Antibody Fv design against ribosomal protein L35ae

The target was archaeal 50S ribosomal protein L35ae.

Target sequence: MKGRIQAFRQSRRVSNPRYAVVKPSIEGNYIGRKVVYTTLTGKKIAGKVRKNHGNALLVCFSHGLPGLALGSDVEFMPSSKAK

Starting Fv, numbered sequentially along each chain: VH: QVQLPESGPRLVKPSETLSLTCSVSGESITSRGDFWTWIRQHPGKGLEWIGNIIYSGYTDYSPSLKTRLTISIDTSKNQFYLRLNSATAADTAVYYCAREALLEYDYGDEGDAMDVWGQGTTVTVSS VL: DIVMTQSPLSLPVTPGEPASISCRSSQSLDTSDGYIYLDWYLQKPGQSPQLLIYLATRRFSGVPDRFSGSGSGTYFTLKISRVEAEDVGVYYCMQNLDSPYTFGQGTKVEIK

The predicted pose of the binder on its target:
């Protein structure tokens, strides 16, 4: 399942945040879902959906994303939470 | 010290376009990736969220206004805009712009809230 | 749309007394991450709204500790432990879980 990076964000407190606004291709509950950005060289940068934001999601990545990531697709990993 | 003065015509004729500008001073509208928001308040009534925009041009609009509504941003002028087509008397209100910031109170408690508001501008739609 | 309903709509108070305002949402504002998507705003007479509380319980910077927020699910409360004269105005709850963001009707707090 895919989403698209719409913007980067920085909180008012954190000096080096790795937040992005991500629009999922299919509406749904993605809180806590693992999200993966793949660079042009194939490197994978993981993030996690932290909260909702309007019609999109706030995702926090483990590393800063390159500026090229703006407008790029990301992959939402399958949920691992037991049903 | 961030300020968000609203400006534009105070009187709009029915069927014409309501156009407002929010001029952001005290910081760049791109520096933290905040959402820039329009809210209105009808005479003697409560608050209504209109929509928002982020520096990339990504928008979210109230469904009740979406067919008439455009929110746009000019990062070089540090301004964002409201355009509402086909105005009616029901659009008479005080219009506010606001910053929707990502607040982190403690240890990753991320919350979005409108932490800075403009002073508001009254727009009357009347013949 | 998520409908927000406030009670009471008018709240006359005496300075030094506590005050309590409730807000009910038409659906839960909780998520599995534990966030509660409910804010409180105050609009003092002749002024723009100002943020008081976000995430149901978090006081915004500079907001006195006599203001406290609580609640979860569909029922939320803003309390003022000792009302002061500068606390008069209209209090709004707002949800930002889902677009469009929606406000309660407002509760007018005034000195009797």
């Amino acid at each position: 399942m895919k989403g698209r990076i719409q913007a980067f964000r920085q909180s008012r407190r954190v000096s080096n945040p790795r937040y992005a606004v991500v629009k999922p291709s299919i509406e749904g509950n993605y809180i806590g879902r693992k999200v993966v950005y793949t660079t042009l060289t194939g490197k994978k940068i993981a993030g996690k959906v932290r909260k909702n934001h309007g019609n999109a999601l706030l995702v926090c990545f483990s590393h800063g994303l390159p500026g090229l990531a703006l407008g790029s697709d990301v992959e939402f990993m399958p949920s691992s939470k037991a049903k | 010290q961030v300020q968000l003065p609203e400006s534009g015509p105070r009187l709009v004729k029915p069927s014409e376009t309501l156009s407002l500008t929010c001029s952001v001073s005290g910081e760049s509208i791109t520096s933290r990736g905040d959402f820039w928001t329009w809210i209105r308040q009808h005479p003697g009534k409560g608050l209504e969220w209109i929509g928002n925009i982020i520096y990339s041009g990504y928008t979210d609009y109230s469904p009740s206004l979406k067919t008439r509504l455009t929110i746009s941003i000019d990062t070089s002028k540090n301004q964002f805009y409201l355009r509402l087509n086909s105005a009616t008397a029901a659009d008479t209100a005080v219009y506010y712009c606001a910053r929707e910031a990502l607040l982190e109170y403690d240890y990753g408690d991320e919350g979005d809230a409108m932490d800075v508001w403009g002073q508001g501008t009254t727009v009357t739609v009347s013949s | 749309d998520i409908v927000m309903t406030q009670s009471p709509l008018s709240l006359p108070v005496t300075p030094g007394e506590p005050a309590s305002i409730s807000c009910r949402s038409s659906q839960s504002l909780d998520t599995s991450d534990g966030y509660i998507y409910l804010d409180w705003y105050l609009q003092k007479p002749g002024q723009s709204p100002q943020l008081l509380i976000y995430l149901a319980t978090r006081r915004f910077s500079g907001v006195p500790d006599r203001f406290s927020g609580s609640g979860s699910g569909t029922y939320f409360t803003l309390k003022i432990s000792r009302v002061e004269a500068e606390d008069v105005g209209v209090y709004y709850c707002m949800q930002n879980l889902d677009s469009p963001y929606t406000f309660g009707q407002g509760t007018k707090v005034e000195i009797k």

All structures and binding outcomes were computed predictions, not measurements.

1. For the heavy-chain F35Y and Y55S variant, predicted binding deteriorated. Phe35 had rested against target Arg9, Val21 and His53, while Tyr55 had touched target Ala7 and hydrogen-bonded to the Phe8 backbone. The variant could not be placed reliably, so neither mutation could be singled out. The starting Fv remained the working design.

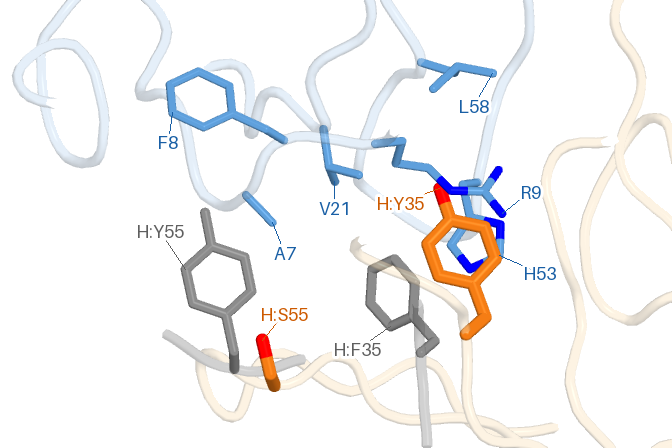
Heavy-chain F35Y and Y55S near target Ala7, Phe8, Arg9 and His53, with old side chains gray, new ones orange and target residues blue. The close-ups each come from a single predicted structure, whose polar contacts are dashed; the discussion ignores those that don't recur across predictions.

2. Heavy-chain Y58P and G108E made for a far better predicted binder and were carried forward. Tyr58 had contacted target Gln6, Lys23, Asn55 and Ala56; Pro58 kept only Gln6. Glu108 made no stable contact, giving up the glycine's backbone hydrogen bond to target Arg50. The antibody shifted, losing some other contacts but adding hydrogen bonds from heavy-chain Arg32 and Asn52 to the target's Val14 backbone and His53, respectively. The benefit may have come from this repositioning.

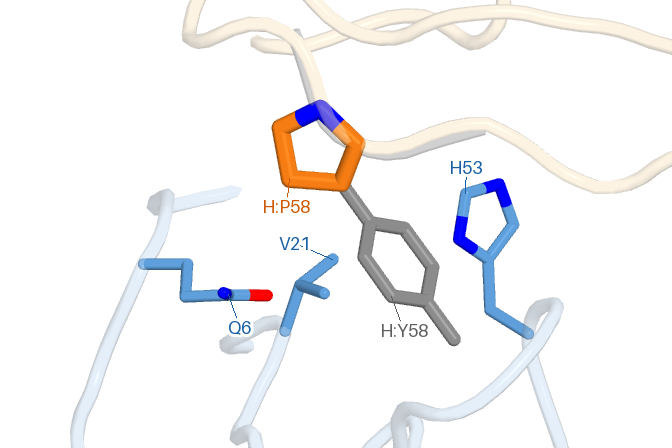
Heavy-chain Y58P near target Gln6, Val21 and His53, with the old binder laid onto the new pose.

3. Assessed heavy-chain G33Q, D34K and D112E; the modelled binder fell far short of the working design. The Gly33 backbone had hydrogen-bonded to target Arg9, and Asp34 and Asp112 had formed salt bridges with target Arg12 and Arg9, respectively. No dependable complex emerged, though a positive charge beside Arg12 was a plausible liability.

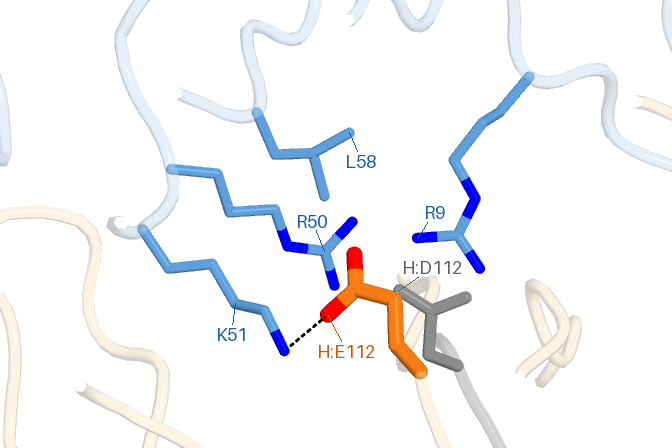
Heavy-chain D112E near target Arg9, Arg50 and Lys51.

4. Evaluated heavy-chain G33M with light-chain Y101G. Predicted verdict: a large loss. Gly33 had bonded to target Arg9, whereas Tyr101 had only grazed target Lys51 and Asn52. Methionine may have crowded the Arg9 contact, but the variant's placement was too uncertain to tell.

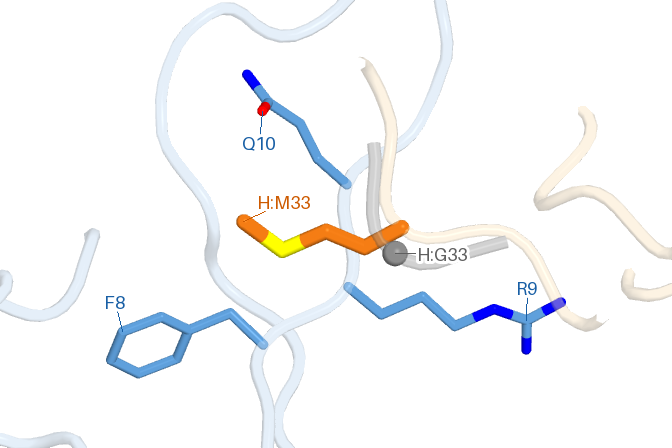
Heavy-chain G33M beside target Phe8, Arg9 and Gln10.

5. In the heavy-chain R32S and R99Y variant, computed binding was much weaker than in the working design. Arg32 had engaged target Gln10, Ser11, Arg12 and Val14, and Arg99 had lain against the like-charged target Arg12. Any relief of repulsion apparently failed to offset the damage, and no reliable binding mode was found.

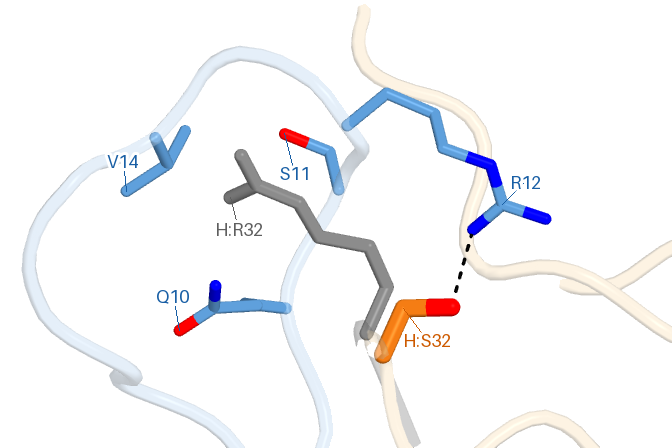
Heavy-chain R32S beside target Gln10, Ser11, Arg12 and Val14.

6. With heavy-chain D34I and D112I plus light-chain Y35H, predicted binding deteriorated sharply. The aspartates had paired with target Arg12 and Arg9, and Tyr35 had leaned on target Arg50. The new contacts were unresolved, but isoleucine cannot form salt bridges, which probably contributed.

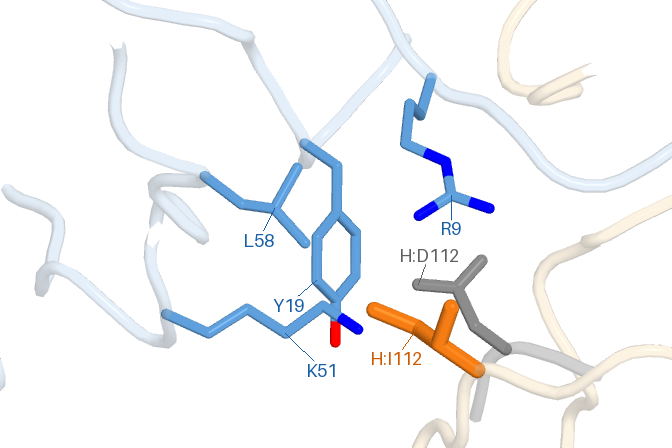
Heavy-chain D112I near target Arg9, Tyr19 and Lys51.

7. Heavy-chain G33I and P58Y made for a far worse predicted binder, with no trustworthy placement. Gly33 had bonded to target Arg9, and Pro58 had touched target Gln6. All three Gly33 replacements had fared badly, suggesting little room for a side chain, although none was tested alone.

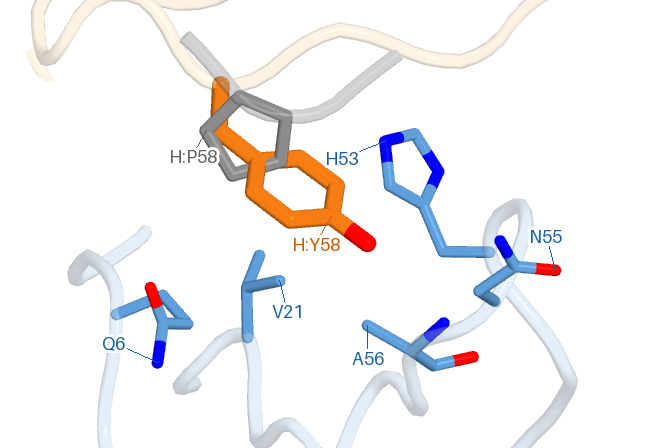
Heavy-chain P58Y near target Gln6, Asn55 and Ala56.

8. Assessed heavy-chain D60G and L102V; the binder was predicted to greatly underperform the working design. Gly60 lost the aspartate's contact with target His53 and its hydrogen bond to the Gly54 backbone. Val102 kept target Arg9, Ser11 and Tyr19 but no longer reached Gln10. New contacts from light-chain Leu97 and Asp98 apparently did not compensate for the shorter side chains.

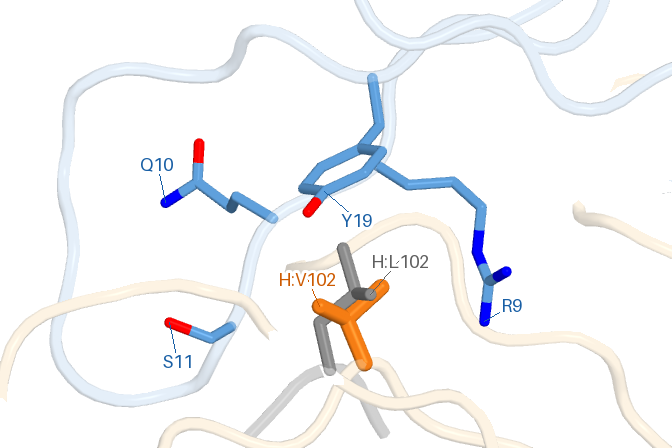
Heavy-chain L102V among target Arg9, Gln10, Ser11 and Tyr19.

9. Evaluated light-chain S32Y and L97N. Predicted verdict: a gain, and both joined the working design. Ser32 had made no lasting contact, whereas Tyr32 lay across target Ile31, Gly32, Lys48 and Arg50 and hydrogen-bonded to the Val49 backbone. Light-chain residue 97 only brushed target Lys51 before and after. The added aromatic surface offered a plausible explanation, though the mutations were not separated.

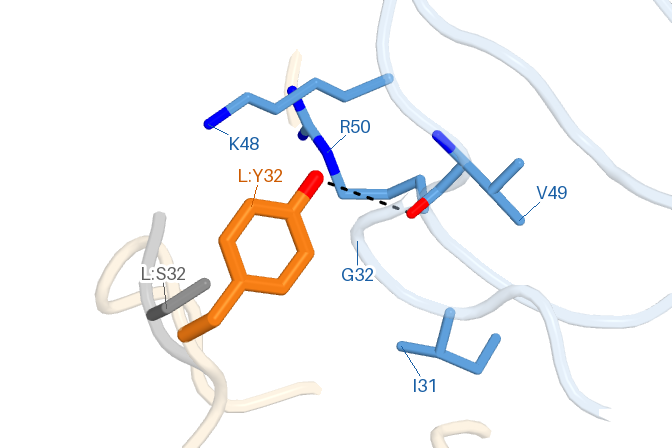
Light-chain S32Y beside target Ile31, Gly32, Lys48, Val49 and Arg50.

10. With heavy-chain S31N and light-chain D33E and Y37F, modelled binding was weaker than in the working design. Glu33 lost the aspartate's salt bridge to target Arg50, suggesting that geometry mattered as well as charge. Phe37 kept target Arg50 but lost Lys51, while heavy-chain residue 31 stayed at the fringe of target Gln10.

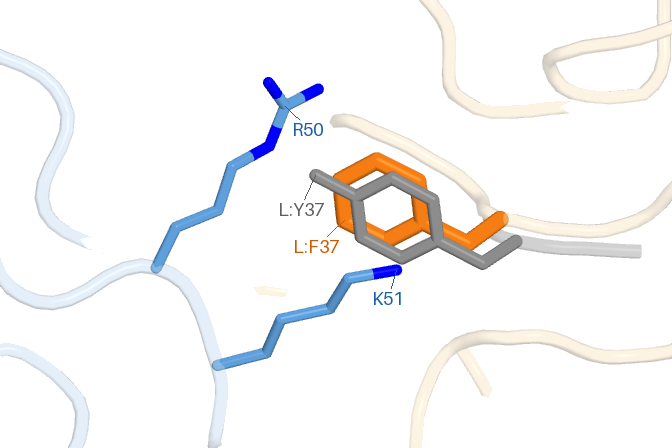
Light-chain Y37F beside target Arg50 and Lys51.

11. For heavy-chain F35W with light-chain Y37H, predicted binding deteriorated greatly. Trp35 retained the phenylalanine's partners, target Arg9, Val21 and His53. Tyr37 had pressed against target Arg50 and Lys51, but His37 scarcely reached Lys51. That lost packing, or strain from the bulkier tryptophan, may have outweighed new contacts between light-chain Tyr101 and target His53.

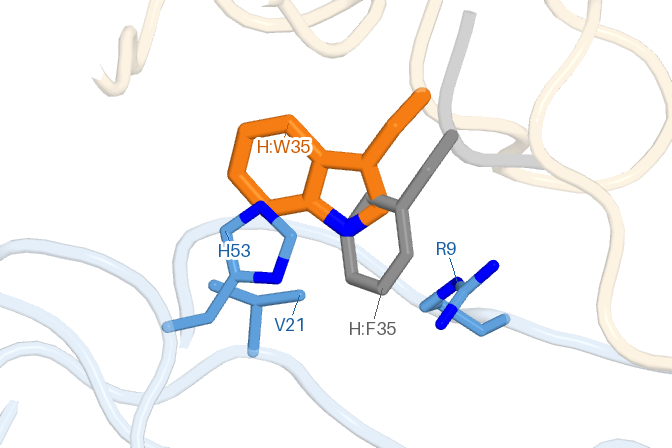
Heavy-chain F35W among target Arg9, Val21 and His53.

12. Heavy-chain F35L and light-chain D33Y made for a worse predicted binder. Leu35 kept target Arg9 and His53 but missed Val21, and heavy-chain Asn52 lost its hydrogen bond to target His53. Tyr33 exchanged the salt bridge with target Arg50 for packing and a hydrogen bond to its backbone. Either the poorer fit or the missing charge could have been responsible.

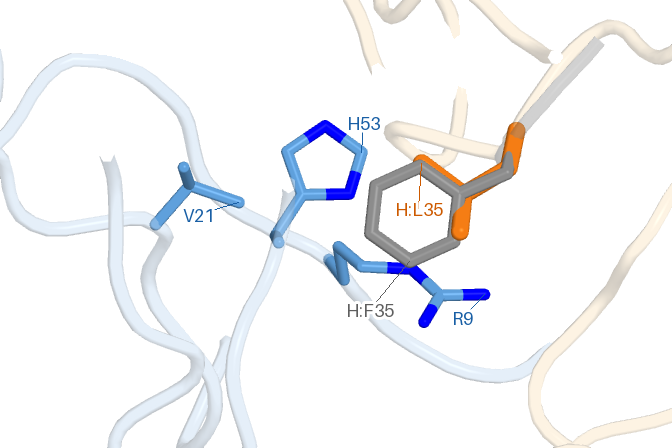
Heavy-chain F35L among target Arg9, Val21 and His53.

13. Assessed heavy-chain R32S and F35Q; the modelled binder ranked far below the working design. Ser32 lost the arginine's hydrogen bonds and only skimmed target Gln10 and Arg12. Gln35 hydrogen-bonded to target His53 but, like leucine, lost Val21, and the bond from heavy-chain Asn52 again disappeared. Reduced packing at both sites was a likely cause.

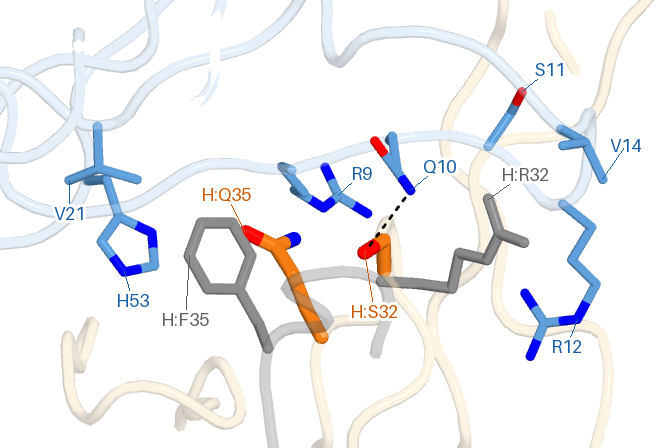
Heavy-chain R32S and F35Q near target Arg9, Gln10, Arg12, Val21 and His53.

14. Evaluated heavy-chain R32H, E108Y and E110D. Predicted verdict: a gain, and all three were kept. His32 preserved the backbone pairing with target Gln10 and packing against Gln10 and Arg12, though not the bonds to Ser11 and Val14. Where the glutamates had made little contact, Tyr108 rested on target Arg18, and Asp110 formed a salt bridge with Arg18 and a hydrogen bond to target Tyr19. Heavy-chain Asp106 and Asp109 also engaged target Arg13, suggesting that CDR-H3 as a whole fitted this basic surface better.

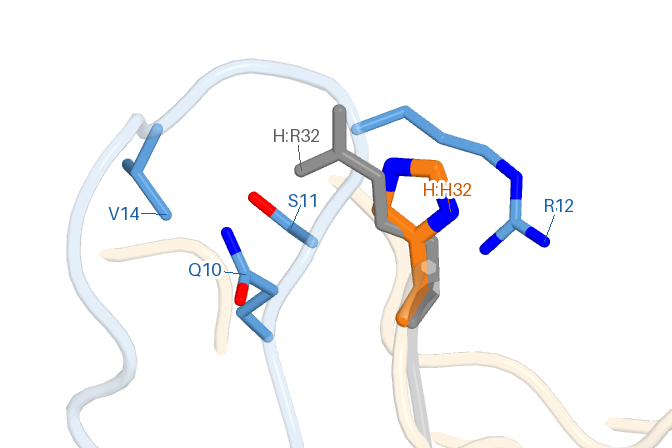
Heavy-chain R32H beside target Gln10, Ser11, Arg12 and Val14.

15. With heavy-chain I54Y and Y108E plus light-chain Y37S, computed binding was far weaker than in the working design. Tyr54 lost target Arg9 and bonded to the Phe8 backbone, while heavy-chain Tyr55 and Ser56 lost their hold on that strand, perhaps displaced by the ring. Glu108 hardly reached target Arg18, and Ser37 lost target Arg50 and Lys51.

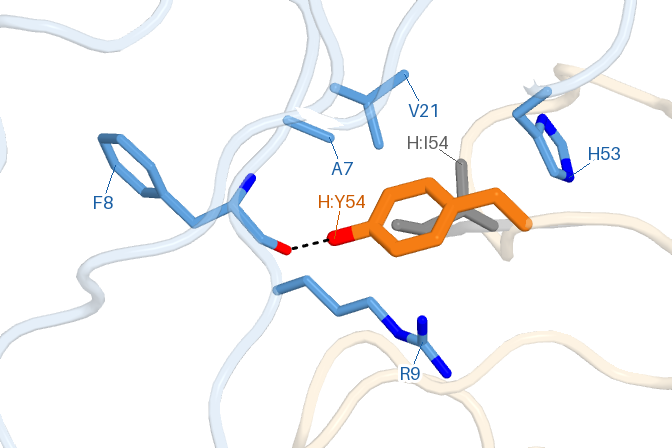
Heavy-chain I54Y near target Ala7, Phe8 and Arg9.

16. For the heavy-chain H32D and D110Y variant, predicted binding deteriorated steeply. Asp32 kept the histidine's contacts and added a salt bridge to target Arg12. Tyr110 lay against target Ser11 and Tyr19 but gave up the Arg18 salt bridge, and heavy-chain Asp106, Tyr108 and Asp109 also lost contacts. Disruption of CDR-H3 seemed the likelier explanation.

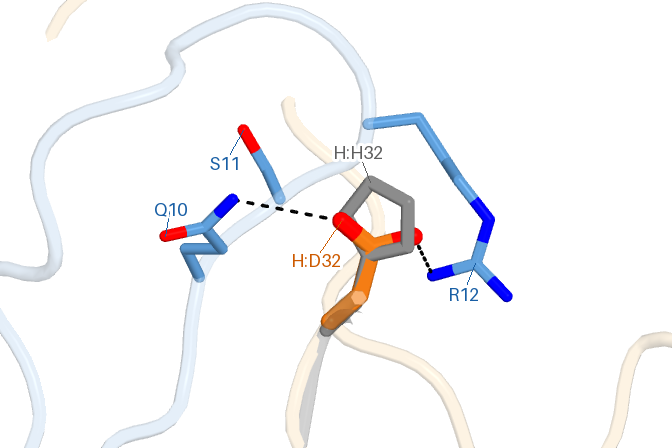
Heavy-chain H32D beside target Gln10, Ser11 and Arg12.

17. Heavy-chain T59D and L102A made for a far worse predicted binder. Heavy-chain residue 59 stayed marginal, near target Gly54. Leu102 had spanned target Arg9, Gln10, Ser11 and Tyr19, whereas Ala102 reached only Gln10. As with valine, the smaller side chain probably underfilled this site.

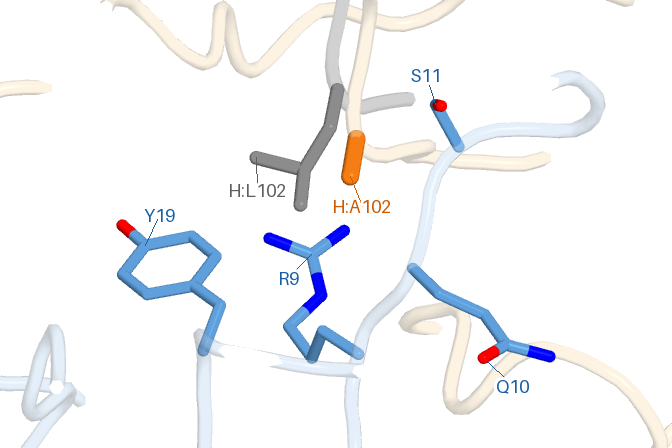
Heavy-chain L102A among target Arg9, Gln10, Ser11 and Tyr19.

The best design came from trial 14 and carried heavy-chain R32H, Y58P, G108Y and E110D with light-chain S32Y and L97N. It was predicted to bind far better than the starting Fv, with a confidently modelled interface.

Final sequence: VH: QVQLPESGPRLVKPSETLSLTCSVSGESITSHGDFWTWIRQHPGKGLEWIGNIIYSGPTDYSPSLKTRLTISIDTSKNQFYLRLNSATAADTAVYYCAREALLEYDYYDDGDAMDVWGQGTTVTVSS VL: DIVMTQSPLSLPVTPGEPASISCRSSQSLDTYDGYIYLDWYLQKPGQSPQLLIYLATRRFSGVPDRFSGSGSGTYFTLKISRVEAEDVGVYYCMQNNDSPYTFGQGTKVEIK

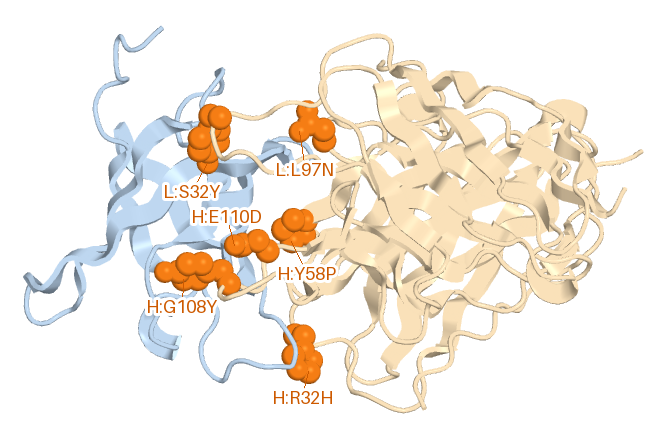
The final complex, with the target pale blue, the binder pale orange and side chains that differ from the start as orange spheres.

Overall, the predictions favored acidic side chains facing this basic target: heavy-chain Glu27 and Asp34 at target Arg12, heavy-chain Glu104 and Asp109 at target Arg13, heavy-chain Asp110 at target Arg18, heavy-chain Asp112 at target Arg9 and Lys51, and light-chain Asp33 at target Arg50.

For packing, they favored heavy-chain Phe35 against target Arg9, Val21 and His53, heavy-chain Leu102 against the target's Arg9 to Ser11 stretch and Tyr19, and light-chain Tyr32 and Tyr37 around target Arg50. The preferred heavy chain also had Ile54, Tyr55 and Pro58 along the target's Gln6 to Arg9 strand, His32 beside target Gln10, and Tyr108 on target Arg18.

They disfavored variants that added bulk at heavy-chain 33 or 54, replaced heavy-chain Phe35 or light-chain Tyr37, shortened heavy-chain Leu102, put serine at heavy-chain 32, or replaced salt-bridging aspartates, even with glutamate. Because every trial combined mutations, these single-position preferences remained inferences.